# An antibody Fv on a helical patch of an OmpA family protein

The surface this antibody Fv covers is a mostly helical patch on an OmpA family protein from Pseudoxanthomonas. It mixes polar amide side chains and accessible backbone with nonpolar valine, alanine and tryptophan.

Target sequence: MAAADVVDGRSARILFDSGSAVVPADTSARLSGVLGTLSADPGKRVRVSGFHDASGDAAANEALAKQRAEAIQQWLVVNGVAADRITLDKPAQTTGSGDADEARRVDVLVE

Starting design: VH: QVQLQESGPGLVKPSQTLSLTCSFSGFSLSDTSYGVGWIRQPSGKGLEWLAYITALDKKRYNPSLKSRLTISKDTSKNQVSLKITSVTAADTAVYFCARRDIYGFGYWGQGTLVTVSS VL: DIQMTQSTSSLSASVGDRVTITCRASQRIDNFLAWYQQKPGKAVKLLIYYASNLESGVPSRFSGSGSGTDYTLTISSLQQEDFATYFCQQLYSSTWTFGQGTKLEIK

In silico complex, binder last:
Amino acid sequence: MAAADVVDGRSARILFDSGSAVVPADTSARLSGVLGTLSADPGKRVRVSGFHDASGDAAANEALAKQRAEAIQQWLVVNGVAADRITLDKPAQTTGSGDADEARRVDVLVE
Amino acid sequence: QVQLQESGPGLVKPSQTLSLTCSFSGFSLSDTSYGVGWIRQPSGKGLEWLAYITALDKKRYNPSLKSRLTISKDTSKNQVSLKITSVTAADTAVYFCARRDIYGFGYWGQGTLVTVSS
Amino acid sequence: DIQMTQSTSSLSASVGDRVTITCRASQRIDNFLAWYQQKPGKAVKLLIYYASNLESGVPSRFSGSGSGTDYTLTISSLQQEDFATYFCQQLYSSTWTFGQGTKLEIK
């Protein structure tokens, strides 16, 4: 239990519906490990990165990726993570990896 | 339809514990979209955030008051409570509860006056 | 703690005036700033969130701007119902602090 891997509680992926930046209903479950880690160690920060699938207009997709990241950032703040502990990160490529369902996501990484 | 209402004792003697209750409707703290905070305002003065509680029972306190504050919730009753120990005249204020969502503190109660006087 | 300073505590203006209220943070707050309106006997009302976004139901004569440490609430054409006290609040740090308020009064 105490030897539980901090890496397991250090990352999460939040999967979004097509064209949506609405915070998914399973967000609390997917972020429970990250929240626990941030609560246990006030010195840690979290990096939030948004992604889109390969379809559609490039500029609209980049805006959507940003909106998804912002929605998760705000969800974290509502759930007790100070905004100054959260970094919104724009990855070099905002097209997510994997199938379209996996590409439409926000990645959350404790640092 | 979202409503919050504060209730408190009106008058509290110095050194006693002040207990406040926020009763709300139109949302639930089983929903991780929301949290509830307490803010106070002494007469003719500014607003001071006191405490905040999340749907996941994470608690945050104003550090200048943290040793005297306890926030708790009863999700089934749609209530959030705040206790302030060892009150002095400096704790005389109107006390508000407010709901936070991703936009900020969008819904506030009307406030309840608490006077600390012997 | 991040200090929020509203340099003007009281401001007199006439109906129809353009009014600007300022708020300065003691350090960068990345647009985690809200504006509130308070009238006696009324619940506090959120006007602006995330520095520049207008809350639903708030008249379009209200707007927010600024970045970094310096933020502004503007009322483009003051109406009778706008005489109130206005507070800014930062939501960036772990301690959510308010400015001291700016009371807007009828000239």

All structures and binding effects described here are predicted by computation rather than measured. Numbering is sequential along each chain, not by an antibody scheme. Binder residues are labelled heavy or light, and unlabelled residues belong to the target. Each design is made from, and compared with, the running best, initially the starting design.

## The heavy-chain loops around Val78

Heavy Leu56Ser with heavy Arg100Val is predicted to diminish binding sharply. The leucine originally grazes Ser28, Leu35 and Asn79, and the arginine grazes Gln74, Val77 and Val78. With both shortened, no reliable pose emerges, so these faint contacts may matter more than they appear to.

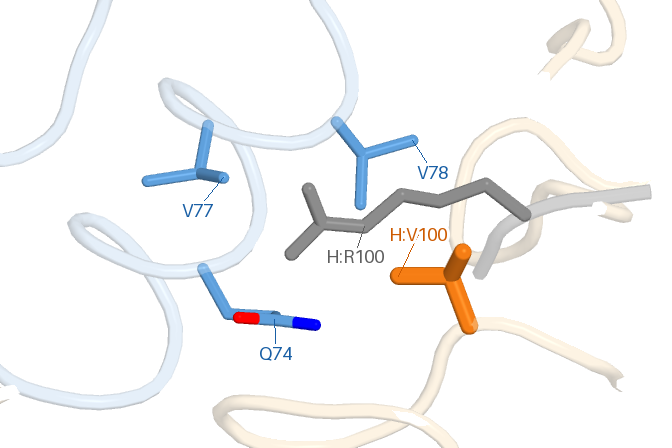
Heavy Arg100Val is shown beside Gln74, Val77 and Val78, with the old side chain gray, the new one orange and target residues blue. Only one of the repeated predictions is pictured each time, with dashes for its possible hydrogen bonds; the text counts only contacts that most of the models share.

Heavy Tyr34Ile with heavy Asp101Met is computed to be highly unfavorable. Both original residues only brush Val78, which hardly explains why the complex can no longer be modelled with confidence.

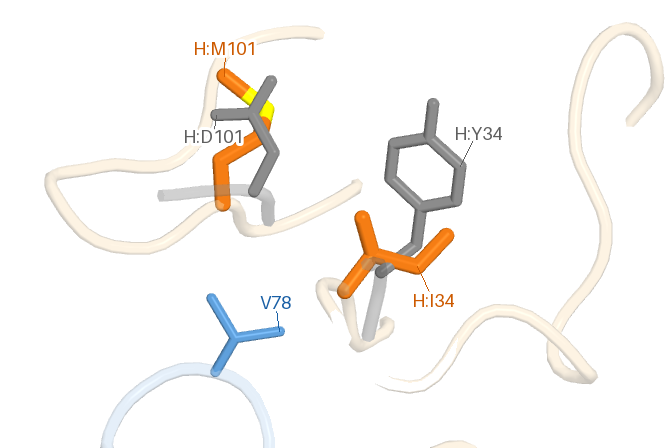
Heavy Asp101Met and Tyr34Ile are overlaid on the earlier pose near Val78.

Heavy Tyr52Asp and heavy Lys58Thr make a far poorer predicted binder, with no dependable placement. The tyrosine rests on Val78 and hydrogen-bonds to its backbone, while the lysine bonds to Ser39. The shorter replacements probably cannot span those distances.

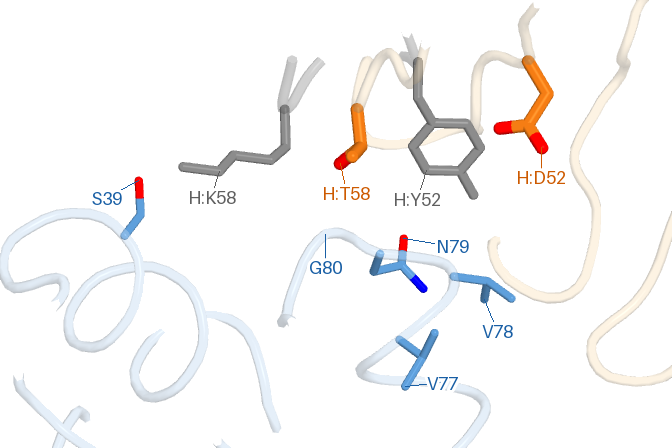
Heavy Lys58Thr and Tyr52Asp appear with Ser39 and Val77 through Gly80.

## The contacts at Trp75 and Gln74

Heavy Thr32Gln with light Tyr92Lys is expected to reduce affinity greatly. The threonine lies against Ser28 and Trp75, hydrogen-bonds to Trp75 and makes a backbone hydrogen bond with Asn79. The tyrosine covers Ala83 and Asp84, pairing backbone to backbone with them. The new pose is uncertain, and either edit could be responsible.

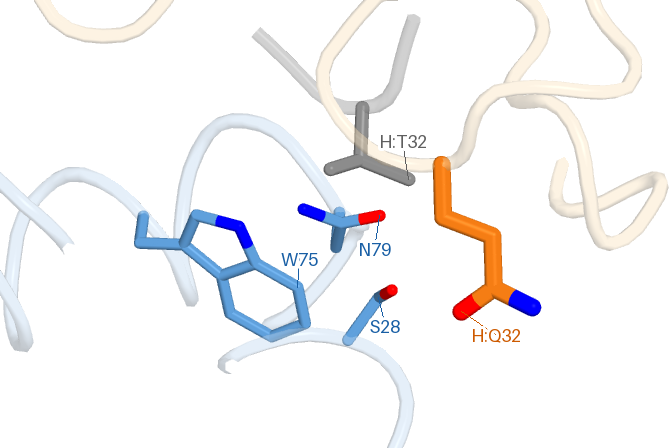
Heavy Thr32Gln is drawn with Ser28, Trp75 and Asn79.

Pairing heavy Arg100Val with light Tyr50Thr is computed to be strongly unfavorable. Both original side chains skim Gln74, and their replacements yield no trustworthy pose. The arginine's removal recurs here, making it a suspect, although it is not isolated.

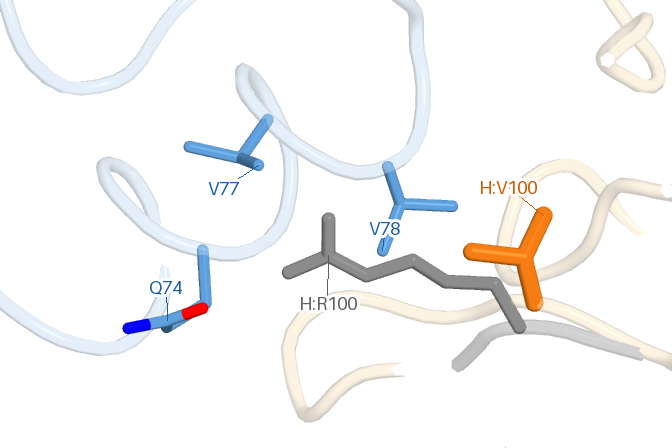
Heavy Arg100Val is overlaid on the earlier pose beside Gln74, Val77 and Val78.

Heavy Tyr52Phe with heavy Ile102Tyr is predicted to diminish binding severely, leaving the pose unresolved. Phenylalanine lacks the hydroxyl that presumably bonds to the Val78 backbone, and tyrosine may be too bulky where isoleucine meets Gln74.

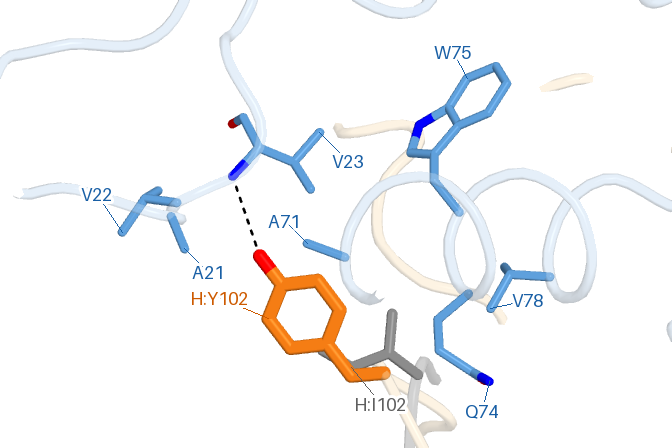
Heavy Ile102Tyr is shown among target residues including Ala71, Gln74, Trp75 and Val78.

## The heavy-chain rim near Val78 and Asn79

Heavy Thr54Ser plus heavy Leu56Phe gives a much poorer predicted binder whose position is unclear. Serine trims a side chain that leans on Asn79, while phenylalanine might crowd the spot where leucine lightly meets Ser28, Leu35 and Asn79.

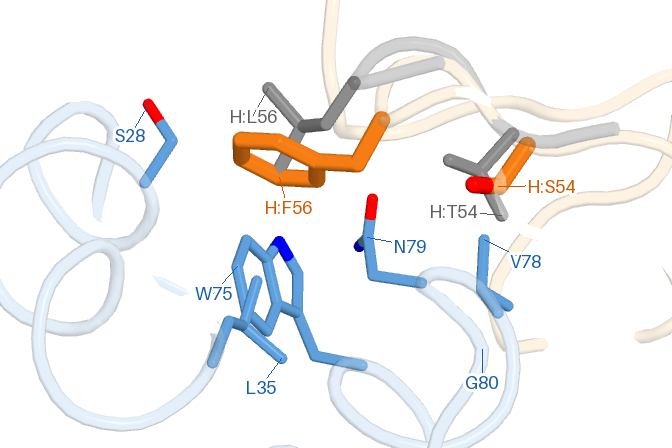
Heavy Leu56Phe and Thr54Ser appear near Ser28, Leu35, Trp75 and Asn79.

Heavy Asp101Met alone is expected to reduce affinity steeply. The aspartate scarcely reaches Val78, yet methionine leaves no credible pose. Perhaps the small, charged residue helps shape the third heavy-chain loop.

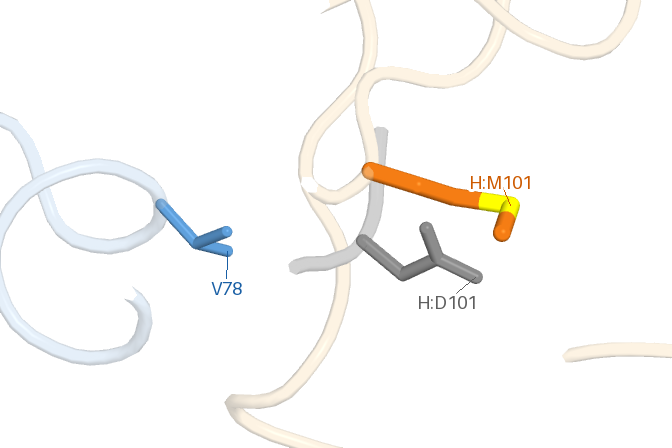
Heavy Asp101Met is drawn beside Val78.

Heavy Gly104Ala is computed to be very unfavorable. The glycine has no persistent target contact to explain why the placement becomes unreliable. The loop may need a backbone conformation, or a tight fit, that cannot accommodate a methyl group.

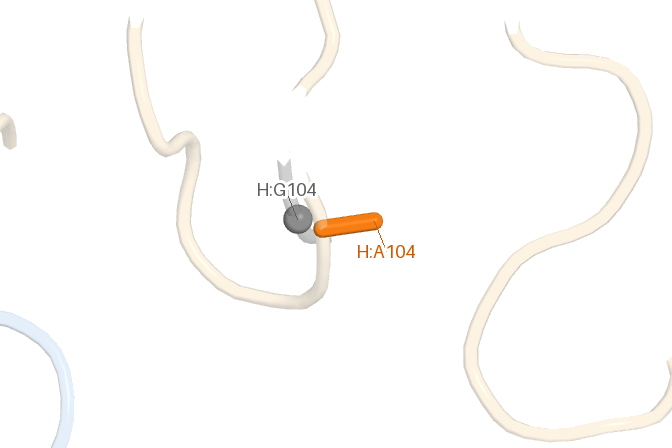
Heavy Gly104Ala is shown with no target residue near enough to draw.

Heavy Ser33Ile with heavy Thr54Tyr is predicted to diminish binding greatly. The serine brushes Val78 and the threonine sits against Asn79. The larger replacements give no settled pose, possibly through crowding. The starting design remains the running best.

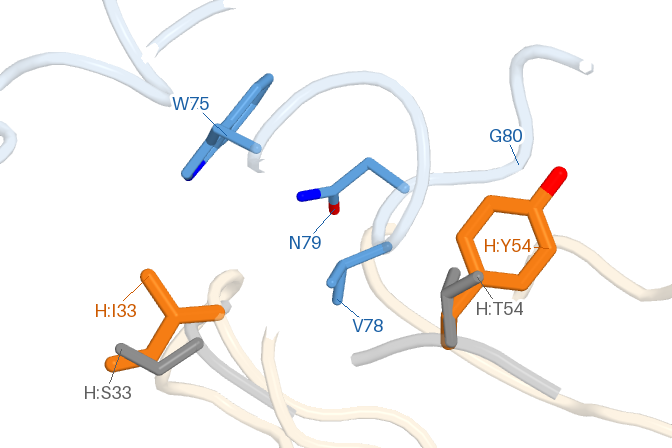
Heavy Thr54Tyr and Ser33Ile appear with Trp75, Val78, Asn79 and Gly80.

## Both chains around Gln74

Light Phe32His is predicted to boost binding substantially. Histidine keeps the phenylalanine's packing against Gln73 and Ala83 and adds a hydrogen bond to Gln74, which heavy Arg100 now bonds to as well. A flat ring bearing polar nitrogens plausibly suits these glutamines better than a hydrocarbon ring does. This design becomes the running best.

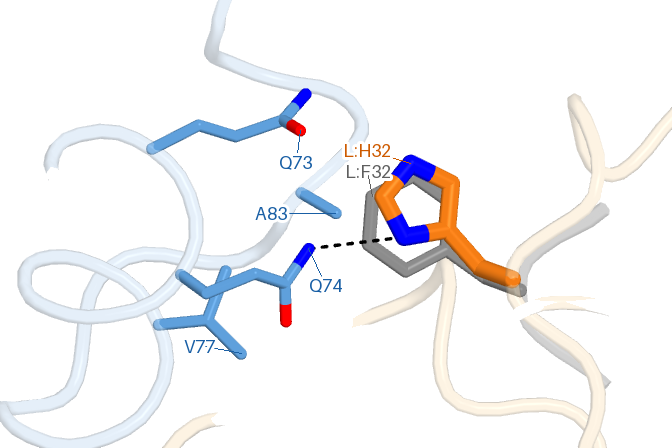
Light Phe32His is shown with Gln73, Gln74, Val77 and Ala83.

Heavy Arg100Leu with the reversal light His32Phe makes a far poorer predicted binder. Both positions lose their hydrogen bonds to Gln74: leucine merely grazes Val78, and phenylalanine lies against Gln73 and Gln74. The binder shifts, and heavy Thr32 loses its Trp75 packing and its backbone bond with Asn79. New contacts from heavy Thr54 and heavy Leu56 apparently do not compensate.

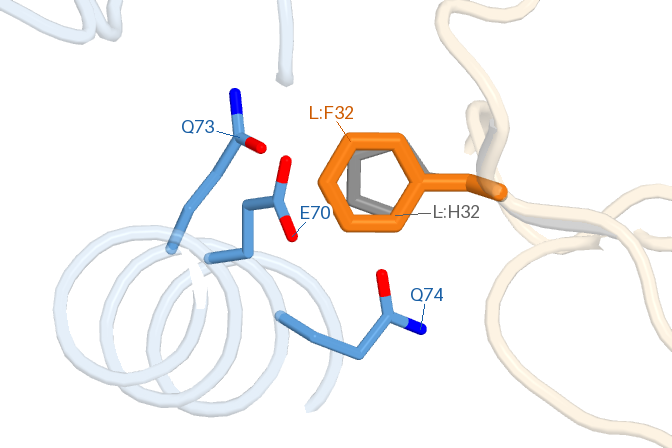
Light His32Phe appears near Glu70, Gln73 and Gln74, with the old binder overlaid on the new pose.

Heavy Thr32Ile with heavy Tyr52Ile is expected to reduce affinity sharply, and no firm pose results. The edits remove hydroxyl groups beside Trp75 and the Val78 backbone, suggesting that nonpolar bulk is insufficient in at least one of these places.

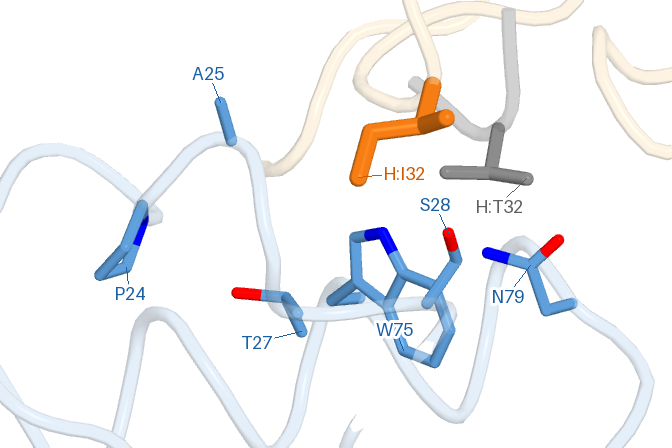
Heavy Thr32Ile is drawn among target residues including Ser28, Trp75 and Asn79.

Together, heavy Tyr52Phe and heavy Ile102Trp are computed to be highly unfavorable, with the binder's placement in doubt. The hydroxyl facing Val78 is again missing, and a large ring may not fit where isoleucine nestles against Gln74 and Trp75.

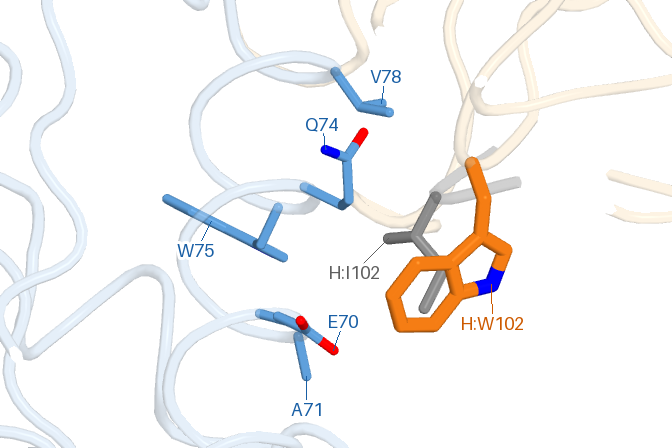
Heavy Ile102Trp is shown with Glu70, Ala71, Gln74, Trp75 and Val78.

Heavy Arg100Pro with light Tyr92Trp yields a much poorer predicted binder that cannot be positioned reliably. Proline cannot supply the arginine's hydrogen bond to Gln74 and may distort the loop. Tryptophan could also disturb the backbone pairing with Ala83 and Asp84.

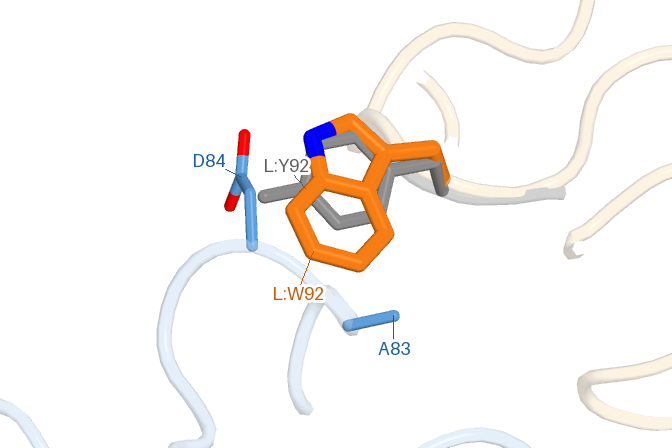
Light Tyr92Trp is overlaid on the earlier pose beside Ala83 and Asp84.

## The second heavy-chain loop at Asn79

Heavy Lys58Ile with heavy Ile102Met is expected to enhance affinity. The new isoleucine trades the lysine's hydrogen bond to Ser39 for glancing contact with Asn79 and Gly80. Methionine keeps the packing against Gln74, though not Trp75, and heavy Leu56 settles against Asn79. Meanwhile, heavy Thr32 loses its Ser28 packing and its backbone bond to Trp75, and light His32 loses its bond to Gln74. These contacts do not readily explain the gain, and neither edit can be credited alone. Both join light Phe32His in the running best.

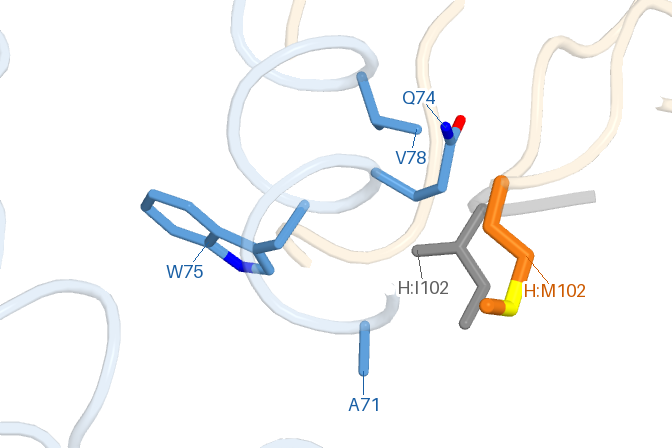
Heavy Ile102Met appears with Ala71, Gln74, Trp75 and Val78.

Heavy Thr54Ser is predicted to leave binding essentially unchanged. Threonine presses on Asn79, whereas serine only skims it and Val78. Heavy Ile58 now packs against Asn79, perhaps making up the difference. The edit is not carried forward.

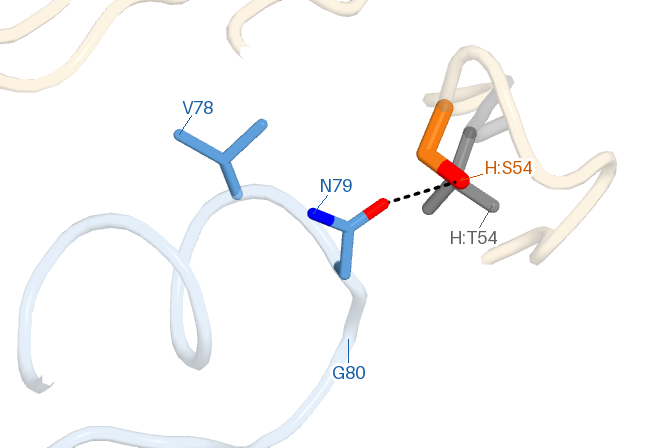
Heavy Thr54Ser is drawn beside Val78, Asn79 and Gly80.

Heavy Tyr34His with heavy Thr54Ile is computed to be strongly unfavorable. Like their predecessors, the histidine brushes Val78 and the isoleucine rests on Asn79. Heavy Thr32 loses its hydrogen bond to Trp75, while light His32 regains its bond to Gln74. The lost bond may contribute, but the contacts leave so large a decline mostly unexplained.

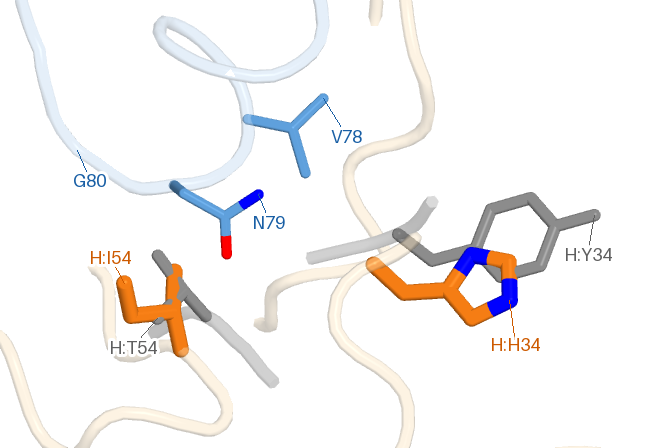
Heavy Thr54Ile and Tyr34His are shown with Val78, Asn79 and Gly80.

## The interface as a whole

The best design overall carries light Phe32His, heavy Lys58Ile and heavy Ile102Met. It is a far better predicted binder than the start, with a confidently modelled interface.

Final design: VH: QVQLQESGPGLVKPSQTLSLTCSFSGFSLSDTSYGVGWIRQPSGKGLEWLAYITALDIKRYNPSLKSRLTISKDTSKNQVSLKITSVTAADTAVYFCARRDMYGFGYWGQGTLVTVSS VL: DIQMTQSTSSLSASVGDRVTITCRASQRIDNHLAWYQQKPGKAVKLLIYYASNLESGVPSRFSGSGSGTDYTLTISSLQQEDFATYFCQQLYSSTWTFGQGTKLEIK

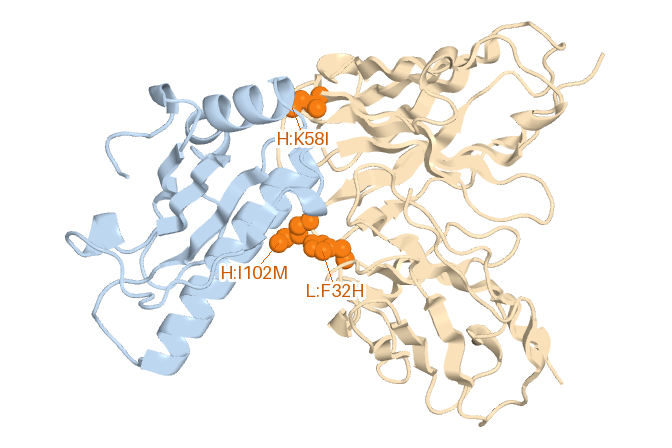
The final complex shows the target in pale blue, the binder in pale orange and the side chains that differ from the start as orange spheres.

The predictions favor keeping three anchors: heavy Thr32, small and polar, at Trp75 and Asn79; heavy Tyr52, with ring and hydroxyl, at Val78; and light Tyr92 along Ala83 and Asp84. These are only edited in pairs, so their individual importance is inferred. The clearest gain comes from a polar ring at light position 32, where histidine outperforms phenylalanine, although its bond to Gln74 is absent from the best design.

At Gln74, the predictions favor a nonaromatic, hydrophobic residue at heavy position 102, with methionine doing best alongside heavy Ile58. At Asn79, they favor a small threonine or serine at heavy position 54, next to heavy Leu56. Designs that put aromatic rings at heavy positions 54, 56 or 102, or replace heavy Arg100, all fare poorly, though always with a second edit. Heavy Asp101 and heavy Gly104 are also best retained: despite little or no target contact, the single edit tried at each greatly diminishes predicted binding.